# Shaping a minibinder for a four-helix bundle from Myxococcia

An arginine stands out on one face of our target, a four-helix bundle protein from Myxococcia. Its long side chain offers a binder both a greasy stem to lean on and a positive tip to pair with. More arginines lie to one side of it, and a hydrophobic patch lies to the other.

Target sequence: MGLIIQQKALTAAGGLRQILPVVRRRDRSLFDQIHRAMNSVVLNIAEADGNDAGTARARFASACGSAKEVRAGLQLGVAYGYFSSAKVQAVDTTLDEVCAMSWRLSGR

Starting binder, 65 residues: MTANEELIEEIRGEAGLALIFIRSVRRRMDNHPMSDEERRAKEQEIARFEKIREGFLAEARRAEQ

The two are predicted to dock like this:
């Protein structure tokens, strides 16, 4: 149960700091979706660490889904013209790592 | 709210997410018997998350200048 996935999740959350205020001003609905999904990644990872193996697997599966939701939200922001794909590239890469780690930890 | 104030709020939120992990580790330590070695390892996890949280708070303080 690695410190590494927790650190990656926090890195991803930190990467959103320059992106989320732009979304909040331009598209509040999308902001709420991205912000909620990123918080959900962290909460599910935290709950996985504190539970039995079966529950932990389910929580990591949920974290994977929430990380994919953040990535999709960022892609929508790019498509809507709120920011360039270059602006989200680092966060997207970190979230891809969180997805891969969460997928493995879910037993898939 | 100004752009700078929004940035500061986001950084403080990031510090709050690190605190979620700290509280999760402490809850597990409080609710499960563990060896001295396991306890020391969990305390090291907390220390690492506290350092990350302090880093976010320091960034917020710099943005306030």
């Amino acid at each position: 149960m690695g410190l590494i996935i927790q650190q990656k999740a926090l890195t991803a959350a930190g990467g959103l700091r320059q992106i989320l205020p732009v979304v909040r001003r331009r598209d509040r609905s999308l902001f709420d979706q991205i912000h909620r999904a990123m918080n959900s990644v962290v909460l599910n990872i935290a709950e996985a660490d504190g539970n039995d193996a079966g529950t932990a697997r389910a929580r990591f599966a949920s974290a994977c889904g929430s990380a994919k939701e953040v990535r999709a939200g960022l892609q929508l922001g790019v498509a809507y013209g709120y920011f360039s794909s270059a602006k989200v590239q680092a966060v997207d890469t970190t979230l891809d790592e969180v997805c891969a780690m969460s997928w493995r930890l879910s037993g898939r | 709210m100004t752009a700078n104030e929004e940035l500061i709020e986001e950084i403080r939120g990031e510090a709050g997410l690190a605190l979620i992990f700290i509280r999760s580790v402490r809850r597990r330590m409080d609710n499960h018997p563990m060896s001295d070695e396991e306890r020391r390892a969990k305390e090291q996890e907390i220390a690492r998350f506290e350092k990350i949280r302090e880093g976010f708070l320091a960034e917020a303080r710099r943005a306030e200048q």

That arginine is target R17, and the patch includes L10, V42 and A46. The binder lays its first helix across both, with support from its second. All structures and effects on binding here are a prediction model's presumably reasonable guesses, and none has been measured. Each step makes one or more replacements in the binder and is compared with the baseline, the best design so far.

## Along the first helix

Step 1 makes E6→Y + E14→R, and the modelled interface deteriorates sharply. In the baseline, binder E6 forms a salt bridge with target R25, and binder E14 forms one with R17. The variant cannot be placed reliably. Removing both acids and setting a positive charge beside R17 is a likely cause, though the replacements cannot be judged separately.

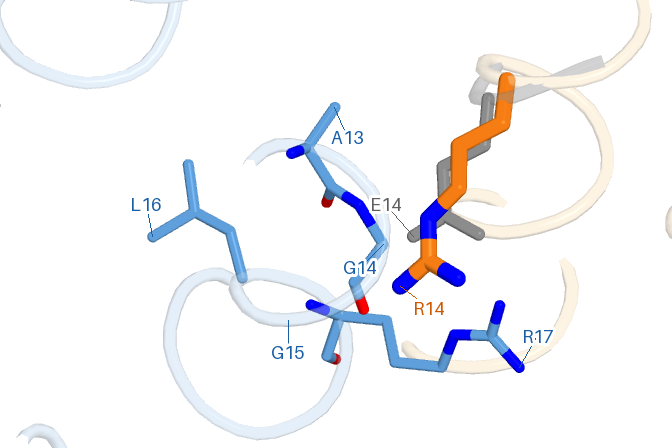
E14→R overlaid on the baseline pose near target A13, G14 and R17, with the old side chain gray, the new one orange and target residues blue. In every panel, a dashed line is a polar contact in that particular model; some don't hold up in repeat predictions, and the text doesn't count them.

With S24→G in step 2, the modelled interface deteriorates. Binder S24 rests against target A46 and hydrogen-bonds to its backbone. Glycine has no side chain and tends to loosen helices, which may be why this version finds no dependable pose.

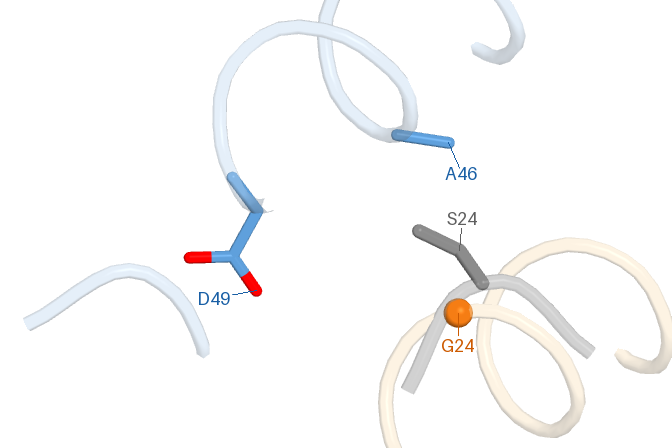
S24→G beside target A46 and D49.

Step 3 tries I20→K, and the modelled interface deteriorates badly. Binder I20 covers target V42 and L43. The lysine variant's placement is uncertain, but a charged group is presumably a poor partner for those hydrophobic side chains.

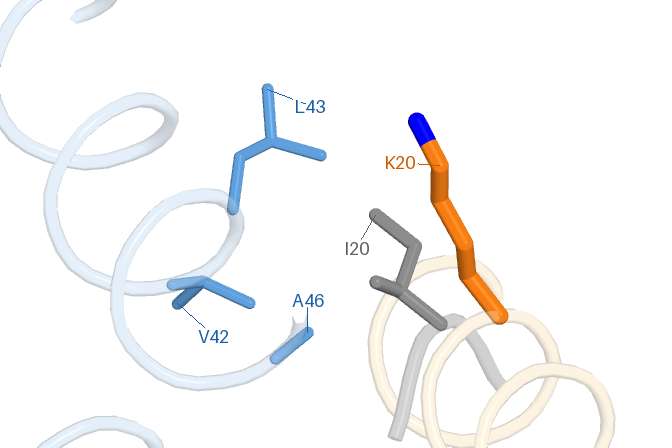
I20→K overlaid on the baseline pose near target V42, L43 and A46.

## The second helix and the flanks

F56→Y, in step 4, brings a large deterioration in the modelled interface. Binder F56, on the second helix, only grazes target L10 and R17, and the variant has no trustworthy pose. The contacts do not explain why an added hydroxyl costs so much.

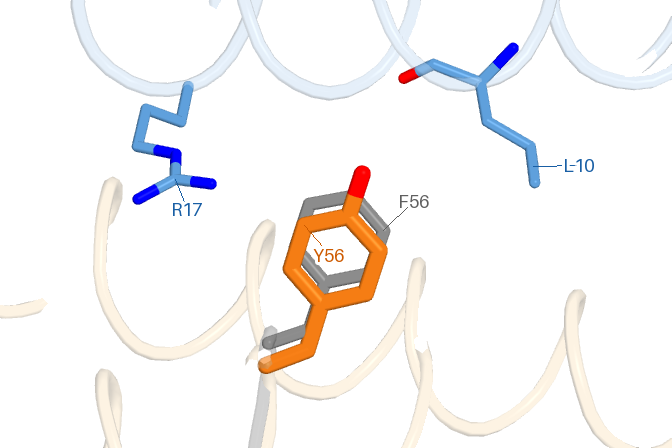
F56→Y overlaid on the baseline pose near target L10 and R17.

Step 5 reverses a charge with R48→E, and the modelled interface improves. Either side chain lies against target L3, so the local contacts offer no explanation. Farther away, binder E6 gains a salt bridge to target R24, and a more negative binder may suit this arginine-rich face. E48 joins the baseline.

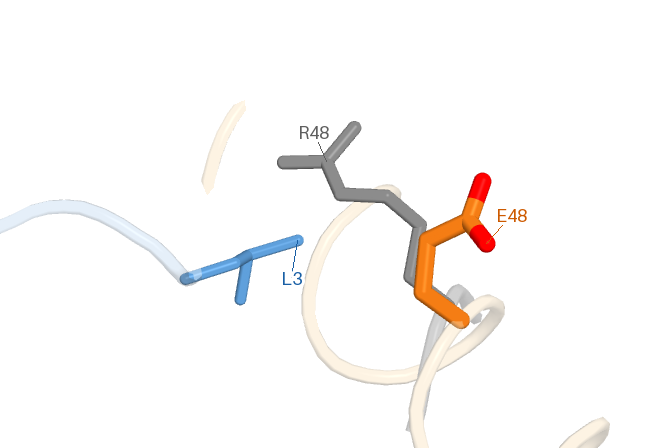
R48→E next to target L3.

In step 6, L7→E + R28→K makes the modelled interface deteriorate steeply. Near opposite ends of the first helix, binder L7 leans on target R17, and binder R28 hydrogen-bonds to the backbone of target D49. No clear pose emerges for the variant, and either the lost hydrophobic cover or lysine's shorter reach could be responsible.

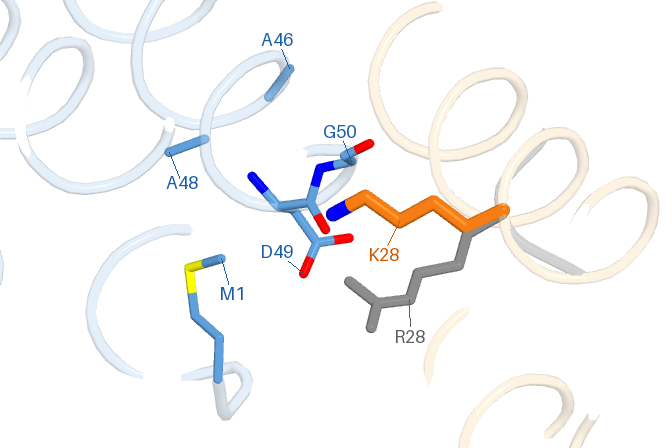
R28→K overlaid on the baseline pose near target A46, D49 and G50.

## The arginine cluster and the opposite rim

Step 7 introduces E10→M, and the modelled interface improves greatly. Binder E10 touches target L20, while methionine reaches both L20 and F31. An uncharged, greasy side chain probably suits this hydrophobic spot among the arginines. Nearby, binder E9 gains a salt bridge to target R24, and binder E14 loses its packing against R17 but keeps the charge pairing. M10 is carried forward.

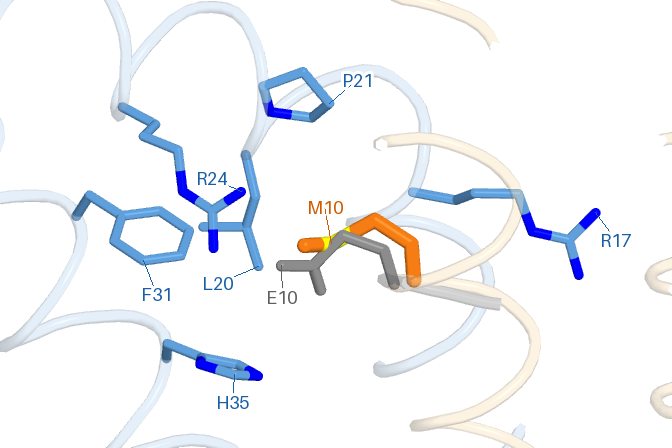
E10→M among target R17, L20, P21, R24 and F31.

Step 8 repeats S24→G on this baseline, and the modelled interface is essentially unchanged. Glycine gives up both the hydrogen bond and the packing at target A46. Given step 2, those contacts may matter less once the binder is better anchored elsewhere. The baseline keeps serine.

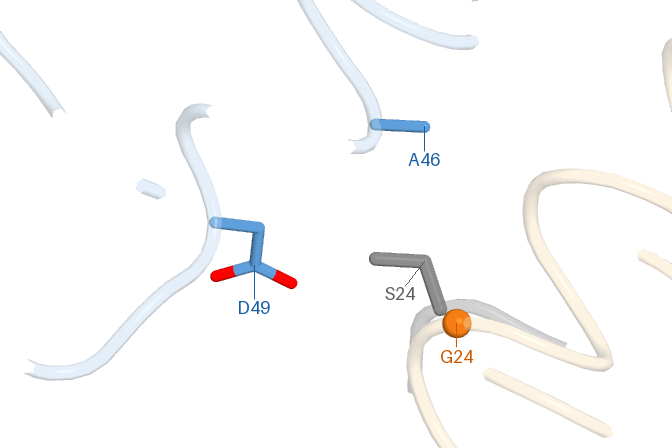
S24→G near target A46 and D49.

Step 9 takes E6→Y alone, and the modelled interface deteriorates severely. Binder E6 sits on target P21 and pairs with R24 and R25. Tyrosine instead lies against R24 and F31, and the bridge from binder E9 to R24 also disappears. The new packing, even with a salt bridge gained between binder R28 and target D49, apparently cannot replace this charge network.

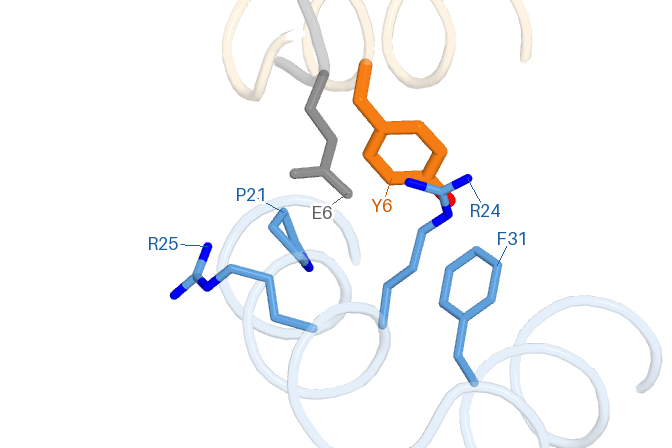
E6→Y among target P21, R24, R25 and F31.

For E6→F + E14→Q, step 10, the modelled interface deteriorates by a wide margin. Phenylalanine touches target P21, R24 and F31, and glutamine hydrogen-bonds to the backbone of target A13. Neither retains the glutamates' salt bridges to R17, R24 and R25. That loss is a plausible cause, though the share due to position 14 is unknown.

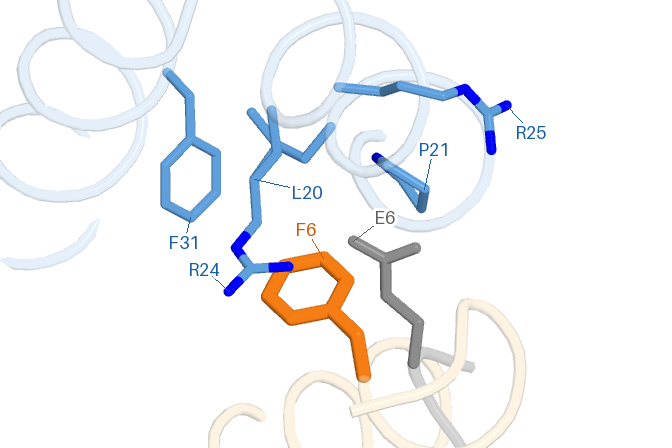
E6→F among target L20, P21, R24, R25 and F31.

## The hydrophobic patch

Step 11 combines F21→L + S24→R, with a large deterioration of the modelled interface. Binder F21 spans target Q6, L10, V42, I45 and A46, whereas leucine falls short of I45 and A46. The new arginine pairs with target E47, but binder I20 loses touch with target L43. Thinner coverage of the patch may outweigh the added salt bridge.

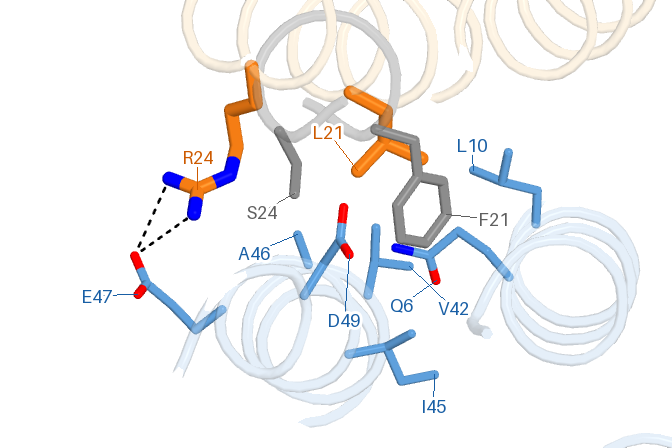
F21→L + S24→R facing target Q6, L10, V42, I45, A46 and E47.

After E6→Q + F21→D in step 12, the modelled interface deteriorates drastically. The variant has no reliable placement. Glutamine removes the charge that pairs with target R24 and R25, while aspartate puts a short acid where the ring covered hydrophobic surface. Both could plausibly hurt.

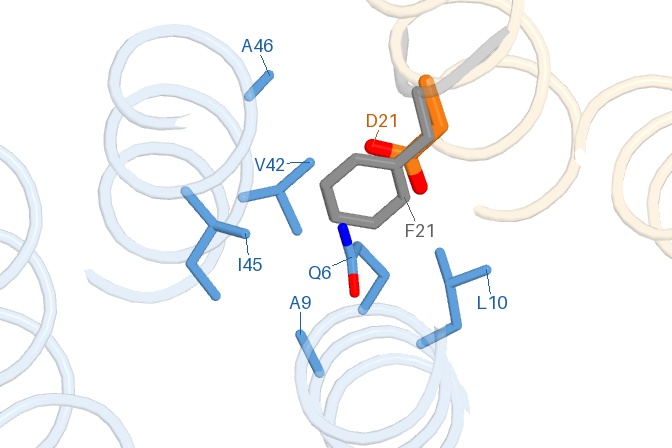
F21→D overlaid on the baseline pose near target Q6, A9, L10, V42, I45 and A46.

Step 13 makes F49→L + F56→L, and the modelled interface improves. On the second helix, binder F49 contacts target L3, Q6 and L10, and leucine keeps only L3. Position 56 just brushes target R17 either way. Meanwhile, binder F21 gains contact with target A9, although binder R28 loses its hydrogen bond to D49. Smaller neighbours may let F21 settle in, but neither replacement can be credited alone. Both enter the baseline.

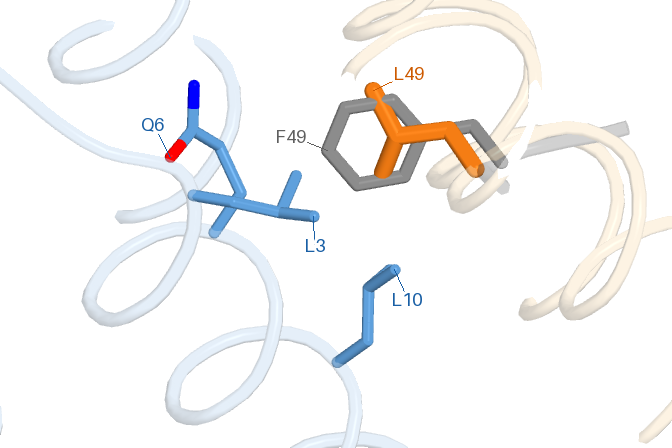
F49→L beside target L3, Q6 and L10.

With L17→I in step 14, the modelled interface deteriorates. Binder L17 rests on target V42. Isoleucine adds target L10, but binder I20 loses its contact with L43. Branching closer to the backbone may shift how the first helix sits.

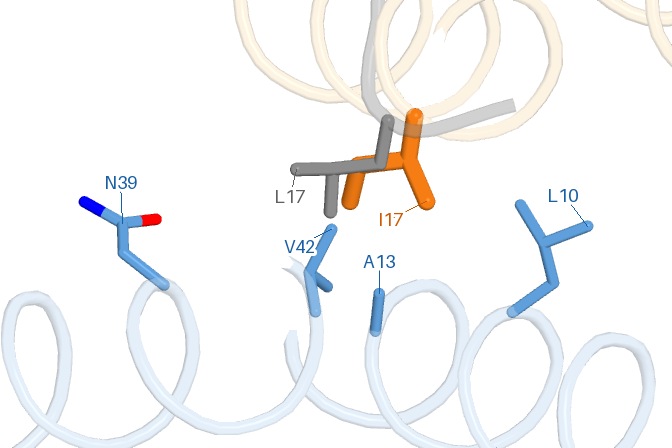
L17→I near target L10, A13, N39 and V42.

## Around the edges of the site

Step 15, A3→E + S24→A, leaves the modelled interface about level. Binder position 3 makes no lasting target contact in either form. Alanine at 24 still touches target A46 without the hydrogen bond, again suggesting that the bond is dispensable in these later designs. Neither replacement is kept.

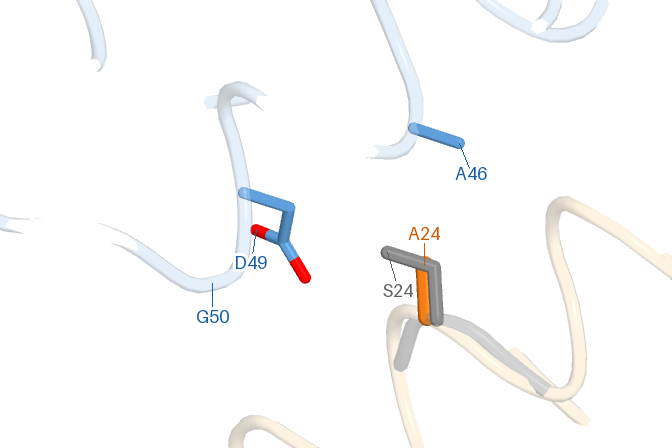
S24→A beside target A46, D49 and G50.

Under K42→T in step 16, the modelled interface holds steady. Binder K42, on the second helix, forms a salt bridge with target D49, while threonine makes no consistent contact. This peripheral charge pair seems to add little, perhaps because water competes for it. Lysine stays.

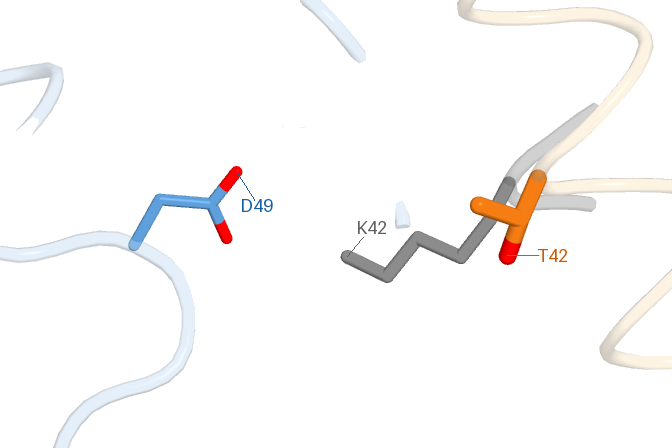
K42→T near target D49.

Step 17 tries M10→I, with little change in the modelled interface. In this baseline, binder M10 touches target L20 and P21, and isoleucine touches R17 and P21. Hydrophobic character seems to count for more here than exact shape. The baseline retains methionine.

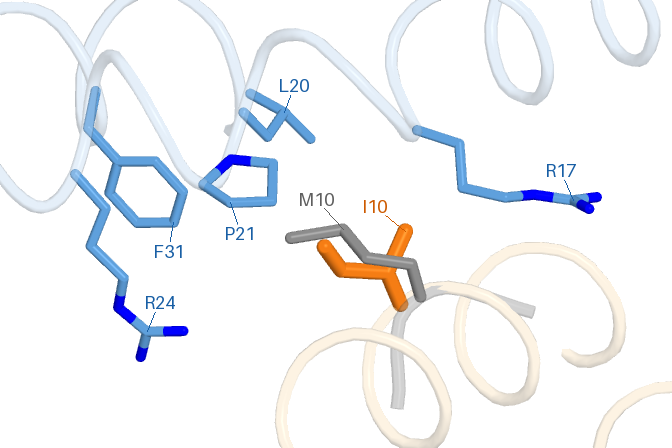
M10→I among target R17, L20, P21, R24 and F31.

## The whole interface

The best design is the one from step 13, carrying E10→M + R48→E + F49→L + F56→L. Its modelled interface is greatly improved over the start and is predicted with confidence.

Final sequence: MTANEELIEMIRGEAGLALIFIRSVRRRMDNHPMSDEERRAKEQEIAELEKIREGLLAEARRAEQ

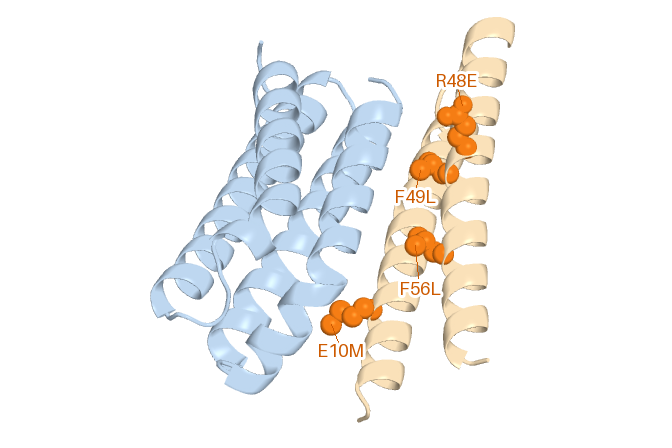
The final complex, with the target pale blue, the binder pale orange and side chains that differ from the start shown as orange spheres.

At the target's arginines, the predictions favor acids with hydrophobic side chains alongside. Binder E6 pairs with target R24 and R25, E9 with R24, and E14 and E59 with R17; the evidence is clearest for E6. Binder L7 and I11 lie against R17, and position 10 does well with methionine or isoleucine.

Over the hydrophobic patch, the predictions favor binder L17, I20 and a broad aromatic side chain at 21, although F21 is only ever replaced alongside another residue. On the second helix, they prefer glutamate at 48 and leucines together at 49 and 56. Positions 3 and 42 look tolerant, as does 24 for small residues once the rest is well anchored.

The changes to avoid, on these predictions, are trading the acid at binder position 6 for a ring, putting charge onto the hydrophobic patch, and using isoleucine at 17 or tyrosine at 56.